# Substitutions in a minibinder against ubiquitin-conjugating enzyme E2 W

The target is ubiquitin-conjugating enzyme E2 W.

Target sequence: MASMQKRLQKELLALQNDPPPGMTLNEKSVQNSITQWIVDMEGAPGTLYEGEKFQLLFKFSSRYPFDSPQVMFTGENIPVHPHVYSNGHICLSILTEDWSPALSVQSVCLSIISMLSSCKEKRRPPDNSFYVRTCNKNPKKTKWWYHDDTC

Starting binder sequence: SDEAAYREQMRRFRRKFRRLVRALDRDASKRRIRRLVRRIIRLIRRYMKKSRLVREKMPDFLRRARVLL

Predicted starting complex, target first:
Amino acid sequence: MASMQKRLQKELLALQNDPPPGMTLNEKSVQNSITQWIVDMEGAPGTLYEGEKFQLLFKFSSRYPFDSPQVMFTGENIPVHPHVYSNGHICLSILTEDWSPALSVQSVCLSIISMLSSCKEKRRPPDNSFYVRTCNKNPKKTKWWYHDDTC
Amino acid sequence: SDEAAYREQMRRFRRKFRRLVRALDRDASKRRIRRLVRRIIRLIRRYMKKSRLVREKMPDFLRRARVLL
Repeated sequence: MASMQKRLQKELLALQNDPPPGMTLNEKSVQNSITQWIVDMEGAPGTLYEGEKFQLLFKFSSRYPFDSPQVMFTGENIPVHPHVYSNGHICLSILTEDWSPALSVQSVCLSIISMLSSCKEKRRPPDNSFYVRTCNKNPKKTKWWYHDDTC
Repeated sequence: SDEAAYREQMRRFRRKFRRLVRALDRDASKRRIRRLVRRIIRLIRRYMKKSRLVREKMPDFLRRARVLL
């Protein structure tokens, strides 16, 4: 059985050799742990996030890629977006119910930059204060009941 | 219809929920927060008795709301 570590090594090399525009793997983070990555991200030109720099934290379980990664924004600059909570948690369906082993760290990064790039108004989710006080530390366990009602 | 009833129930829930969120935003007292939470929990439990859609959607909210008590 291919190990999670072999899959992550393959994705690591791919990301190092051909990073998406505006995205850079933080090499020091991987040296500390192959199962926890920091990806540095810049907001795309022509978007509300142009020139802004963000960090994504990826955590991988031993069942990756069959389990999705835990993914959140981290660091000092967490983007203000209707699907991004002030604690860095992200409401994005491919991180939960739409995950597939065919997806990758690169796919997730591209989806997140696409989510940011389509934003027309910088605001926190309306339930931010409730969410950050009550949420599970693992964002994969959150039911996104509020967003269904606001859409 | 069941869908129409569900939408009205969730509209009323959202109104009360926004009051709770505003109280949290303003750092209201724990006593006020607990009162608002208890009222919302009672409302949602009542709706869960009447609606399968509420029973499917809201258990996570109830679990999380209890953290504030």

All structures and effects described here come from computation, not from experiment.

## Val21Ile + Arg39Glu + Arg66Lys

Together, these substitutions are predicted to be neutral. The binder's larger Ile21 keeps valine's contact with target Asp127 and also reaches Pro126, while positions 39 and 66 stay clear of the target. Binder Lys57 loses its salt bridge to target Asp148. The starting sequence remains the best design so far.

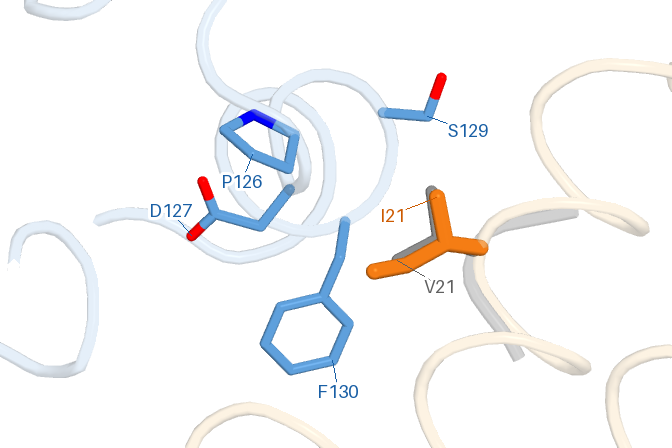
Val21Ile beside target Pro126, Asp127, Ser129 and Phe130, with the old side chain gray, the new one orange and target residues blue. Throughout, dashed lines are the polar contacts of just the one model drawn; only those that persist from model to model count as bonds in the text.

## Leu20Phe + Val21Ile + Arg64Leu

Predicted binding is far weaker, and the candidate has no reliable placement on the target. Binder Leu20 had rested on target Phe130, where a ring may crowd the fit, and leucine cannot replace Arg64's hydrogen bond to target Thr134. Either could matter, but neither is tested alone.

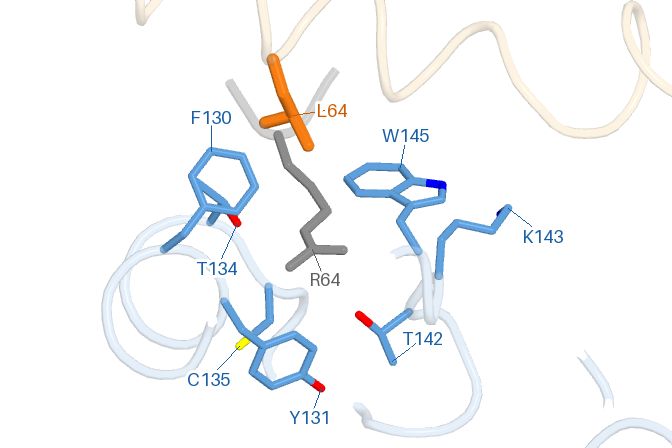
Arg64Leu, with target residues including Phe130, Tyr131 and Thr134.

## Asp25Lys

This charge reversal is predicted to be tolerated, though it is not kept. Binder Asp25 hydrogen-bonds to target Ser129, which lysine only grazes. The backbone of binder Val21 bonds to that serine instead, perhaps compensating.

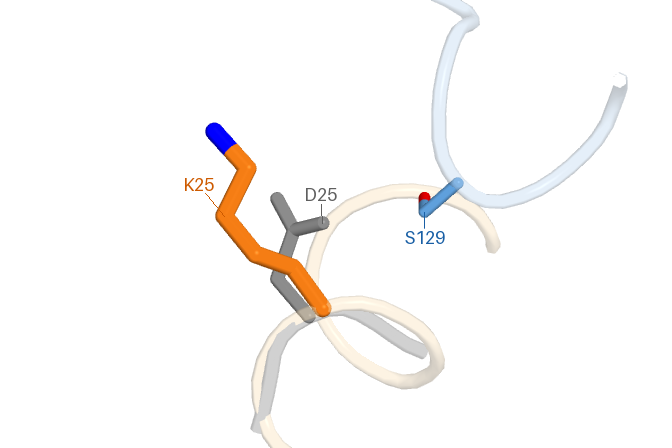
Asp25Lys next to target Ser129.

## Leu24Pro

The model makes this candidate much less likely to bind and cannot dock it convincingly. Binder Leu24 lies against target Ser129, Phe130 and Arg133. Proline lacks the amide hydrogen needed for helical bonding, so it probably distorts helix 1 at this contact.

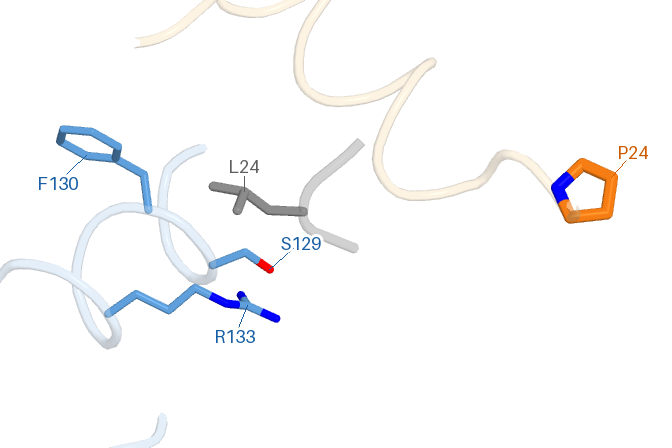
Leu24Pro laid onto the earlier design's pose, with target Ser129, Phe130 and Arg133.

## Phe61Met

Predicted binding is essentially unchanged, and Phe61 stays. Methionine in the binder's helix 3 meets the same target rings, Phe130 and Trp145, suggesting that a flexible hydrophobic chain can stand in for an aromatic one here.

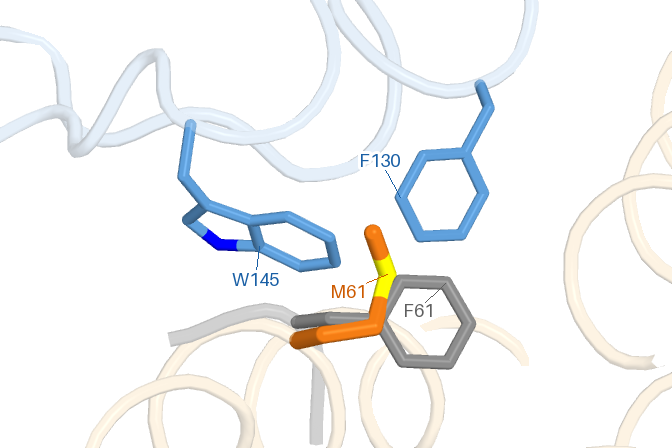
Phe61Met with target Phe130 and Trp145.

## Leu20Ile

This substitution is predicted to be neutral and is not carried forward. Isoleucine all but loses leucine's contact with target Phe130, and binder Asp27 gives up its salt bridge to target Arg133. New contacts from binder Met10 and Arg14 to target Trp145 may offset those losses.

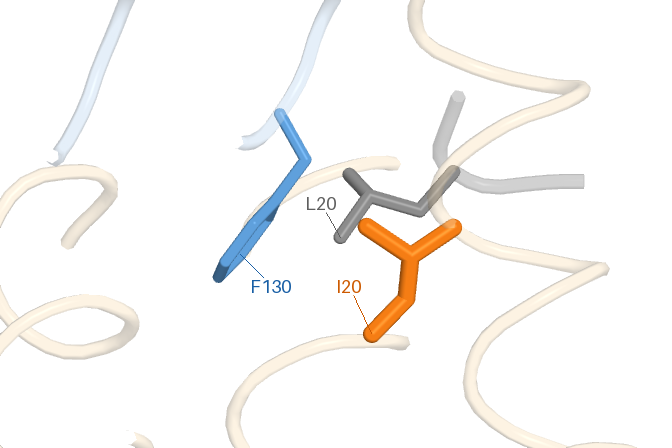
Leu20Ile beside target Phe130.

## Tyr6Ile + Met58Pro + Val67Thr

The combination is predicted to be severely damaging. The binder shifts, losing contacts with target Trp145, Asp148 and Arg133. Position 6 stays off the interface, and Thr67, like valine, only brushes target Thr134. Pro58 does lie against Trp145, but a proline within helix 3 is a plausible, unisolated cause.

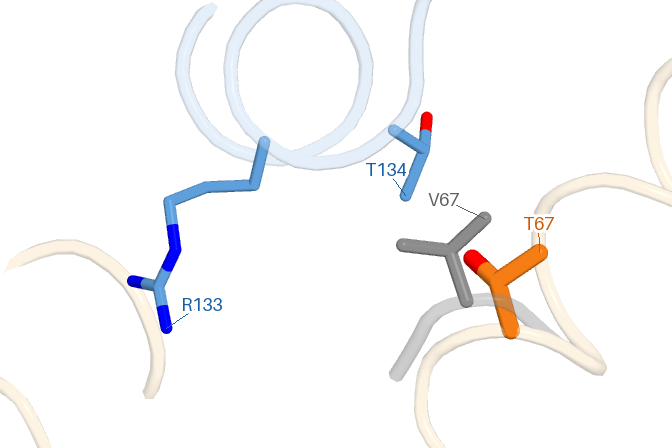
Val67Thr near target Arg133 and Thr134.

## Asp27Ser

Serine here is predicted to weaken binding greatly, leaving no dependable pose. Binder Asp27, in the loop after helix 1, pairs with target Arg133, and serine has no charge to offer. Leu20Ile lost that bridge without penalty, however, so the aspartate may also help shape the loop.

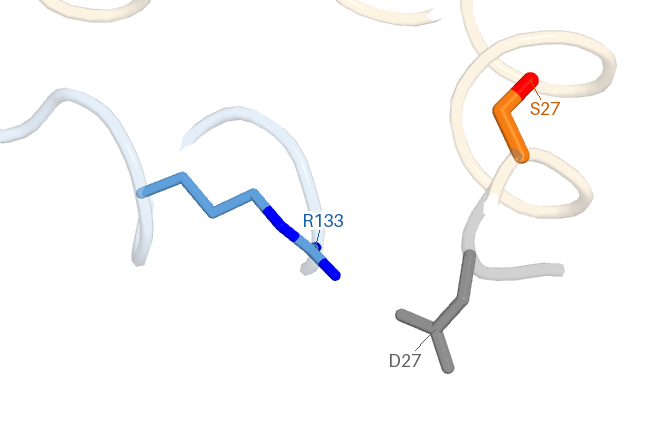
Asp27Ser laid onto the earlier design's pose, with target Arg133.

## Lys57Leu + Ala65Ser + Leu68Ile

This candidate is less likely to bind, by the model. Binder Leu57 still touches target Trp145 but cannot form lysine's salt bridge to Asp148. The more polar Ser65 leaves target Phe130, and Ile68 no longer reaches Thr134. The cost may be spread along helix 3.

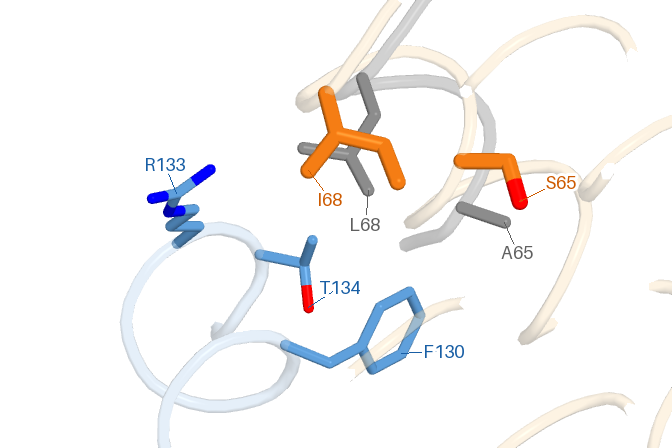
Leu68Ile and Ala65Ser with target Phe130, Arg133 and Thr134.

## Arg64Gln

Glutamine is predicted to be advantageous, and this becomes the best design so far. Binder Gln64 gives up arginine's contact with target Tyr131, but stays against Phe130, keeps the hydrogen bond to Thr134 and adds one to Trp145. Binder Met58 also settles onto Trp145. An amide both donates and accepts hydrogen bonds, which may help in this arrangement.

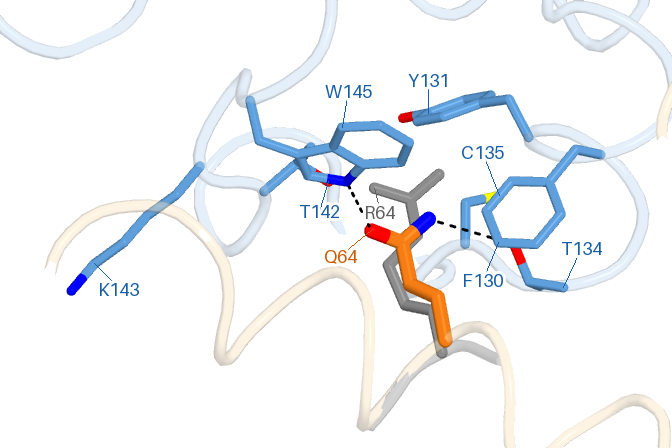
Arg64Gln among target residues including Phe130, Thr134 and Trp145.

## Leu24Ile + Ala65Val + Val67Ile

Against the Gln64 design, predicted binding is weaker. Binder Ile24 keeps target Ser129 and Phe130 but loses Arg133, as does the neighboring Asp27. The bulkier Val65 and Ile67 merely retain their target partners, Phe130 and Thr134. The loosened hold on Arg133 may contribute, though no single substitution can be blamed.

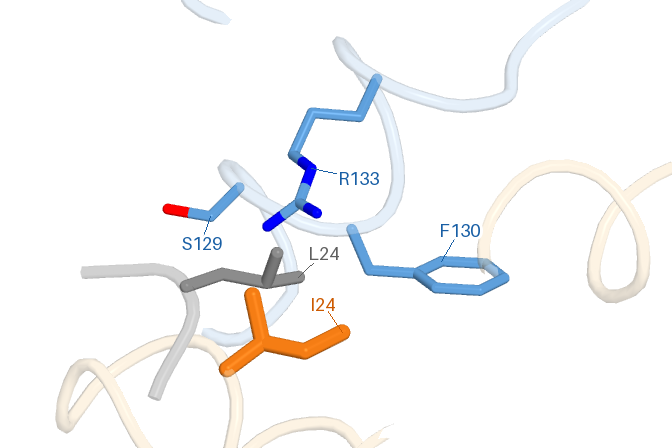
Leu24Ile with target Ser129, Phe130 and Arg133.

## Leu24Val + Leu62Met + Gln64Arg

These substitutions are predicted to strengthen binding, and all pass into the new best design so far. The binder's smaller Val24 still meets target Ser129, Phe130 and Arg133, and position 62 remains off the interface. The restored Arg64 lies against target Thr134 and Cys135 without glutamine's hydrogen bonds.

Along the binder's helix 1, Arg14 gains a salt bridge to target Asp149, Phe17 trades Trp145 and Tyr146 for Asp149, and Met10 reaches Trp145. This suggests a better seating against the acidic loop, though this candidate alone cannot show which substitution produces it.

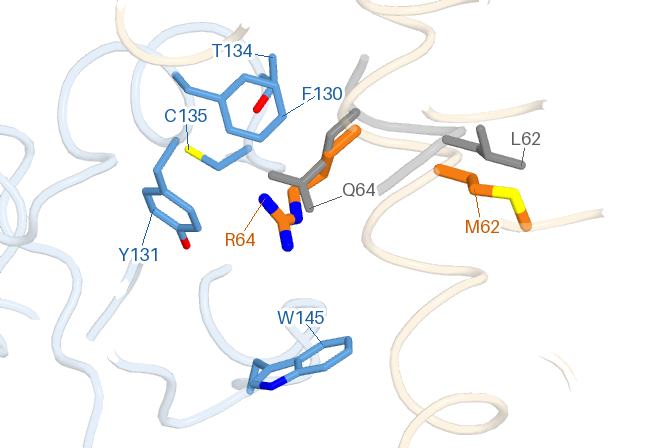
Gln64Arg and Leu62Met, with target residues including Phe130, Thr134 and Cys135.

## Gln9Phe + Met58Phe + Asp60Glu

Relative to the Val24 design, this set is predicted to be deleterious. Binder position 9 stays away from the target, and Glu60 preserves aspartate's contacts with target Thr142 and Lys143. Phe58 loses methionine's contact with target Trp145, while binder Phe17 and Arg18 let go of Asp149. Either loss could contribute.

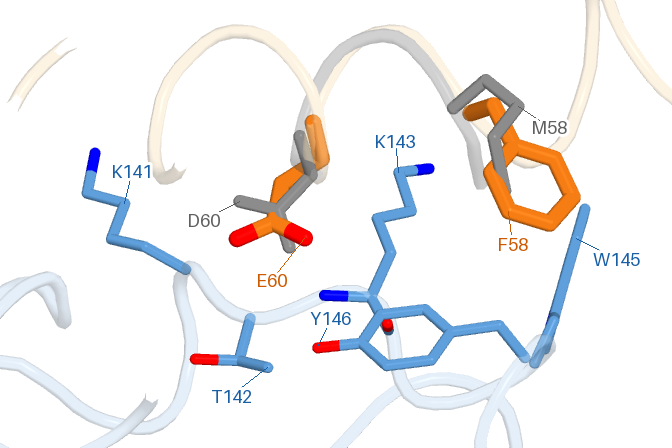
Asp60Glu and Met58Phe, with target residues including Thr142, Lys143 and Trp145.

## Val21Ile + Met58Phe + Asp60Glu

Predicted binding falls sharply. Binder Ile21 keeps target Asp127, and this time Phe58 does touch Trp145, but Glu60 loses the hydrogen bond to the target's Lys143 backbone. Binder Phe17 leaves Asp127, Asp149 and Thr150. Sharing two substitutions with the previous candidate casts suspicion on that pair without separating them.

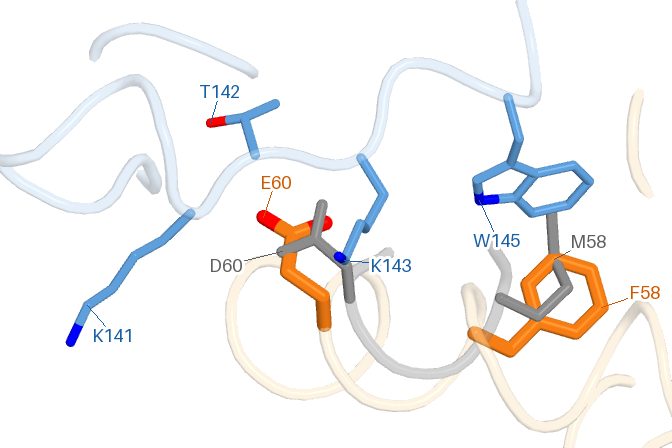
Asp60Glu and Met58Phe, with target Lys141, Thr142, Lys143 and Trp145.

## Asp25His

Histidine is predicted to be strongly damaging, although it keeps the hydrogen bond to target Ser129. The losses are distant: binder Phe17 and Arg18 part from target Asp149. Since lysine was tolerated here in the starting design, the local contacts do not explain the result.

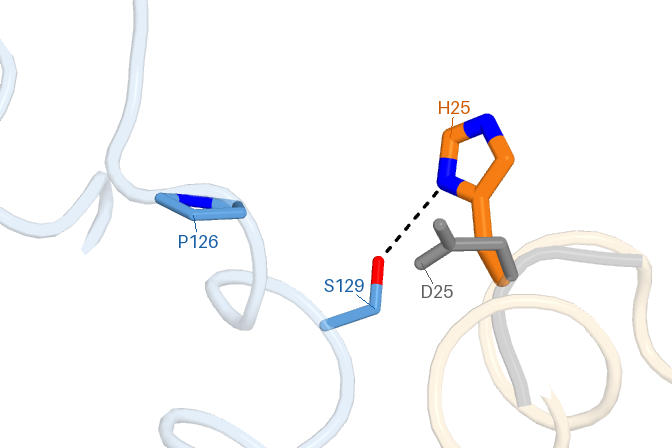
Asp25His near target Pro126 and Ser129.

## Arg14Asn + Asp27Gly + Val67Ser

By the model, this candidate is far less likely to bind. Binder Asn14 hydrogen-bonds to target His147 but cannot replace arginine's salt bridges to Asp148 and Asp149. Gly27 abandons target Arg133, and Ser67 scarcely reaches Thr134. Removing charge pairs at both ends of the interface is a likely explanation.

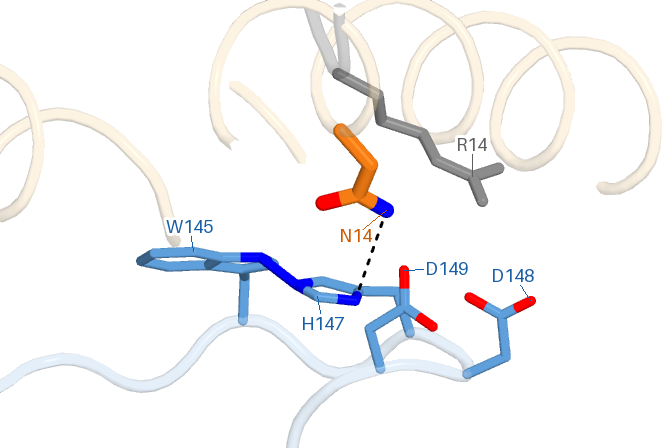
Arg14Asn with target Trp145, His147, Asp148 and Asp149.

## Leu68Ile

This small change is predicted to weaken binding substantially. Binder Ile68 touches target Phe130 and Thr134 just as leucine does. Farther off, binder Arg14 swaps its salt bridge to Asp149 for bonds to the target backbone, and Phe17 leaves Asp149 and Thr150. Branching nearer the backbone may alter how the binder sits.

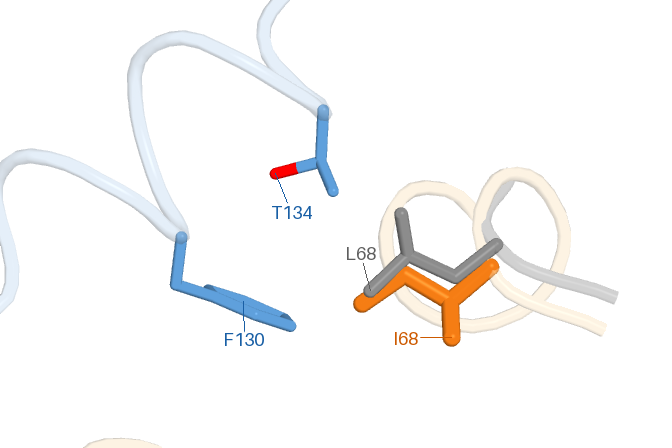
Leu68Ile against target Phe130 and Thr134.

## Val24Leu

Restoring leucine is predicted to be deleterious, so valine stays. Binder Leu24 keeps target Ser129, Phe130 and Arg133, even adding a backbone hydrogen bond to the arginine. But binder Met10 leaves target Trp145, and Phe17 returns from Asp149 and Thr150 to Trp145 and Tyr146. This isolates a benefit of valine, whose smaller size probably lets helix 1 sit differently.

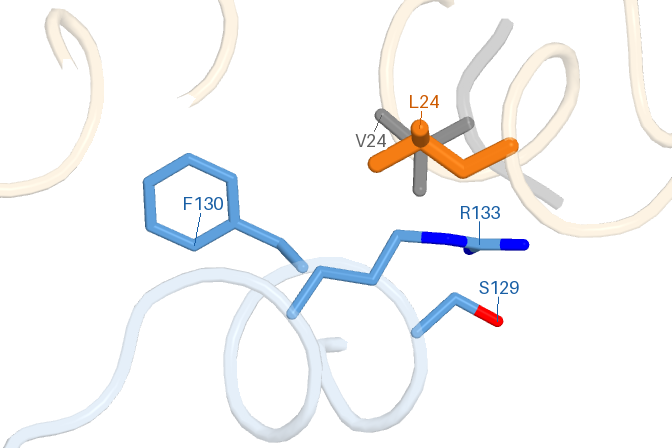
Val24Leu with target Ser129, Phe130 and Arg133.

## The best design and what the target wants

The best design overall carries Leu24Val + Leu62Met, with position 64 back at arginine. Its predicted binding is far stronger than that of the starting design.

Final binder sequence: SDEAAYREQMRRFRRKFRRLVRAVDRDASKRRIRRLVRRIIRLIRRYMKKSRLVREKMPDFMRRARVLL

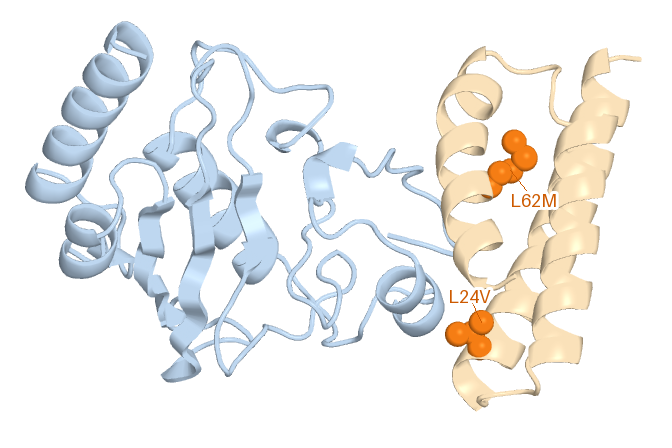
The final complex, with the target pale blue, the binder pale orange and side chains that differ from the start as orange spheres.

The predictions favor a hydrophobic face around target Phe130, built from binder Phe17, Leu20, Val24, Phe61, Ala65 and Leu68, with Met10, Lys57 and Met58 against target Trp145. Shape matters within it: valine is preferred to leucine at 24, and leucine to isoleucine at 68. The starting design accepts isoleucine at 20 and methionine at 61.

Around that face, the predictions favor complementary polar groups. Binder Arg14 and Arg18 meet the target's acidic Asp148–Asp149 stretch, Asp27 pairs with target Arg133, and Asp60 bonds to the target's Lys143 backbone. Position 64, beside target Thr134, does well with a long polar side chain, either glutamine or arginine depending on the rest of the design.

The predictions argue against proline in the contacting helices, removing Asp27, histidine at 25, and Phe58 together with Glu60. They also suggest watching the whole interface, since several substitutions that keep their own contacts still come with weaker predicted binding and with helix 1 losing contacts to target Asp149.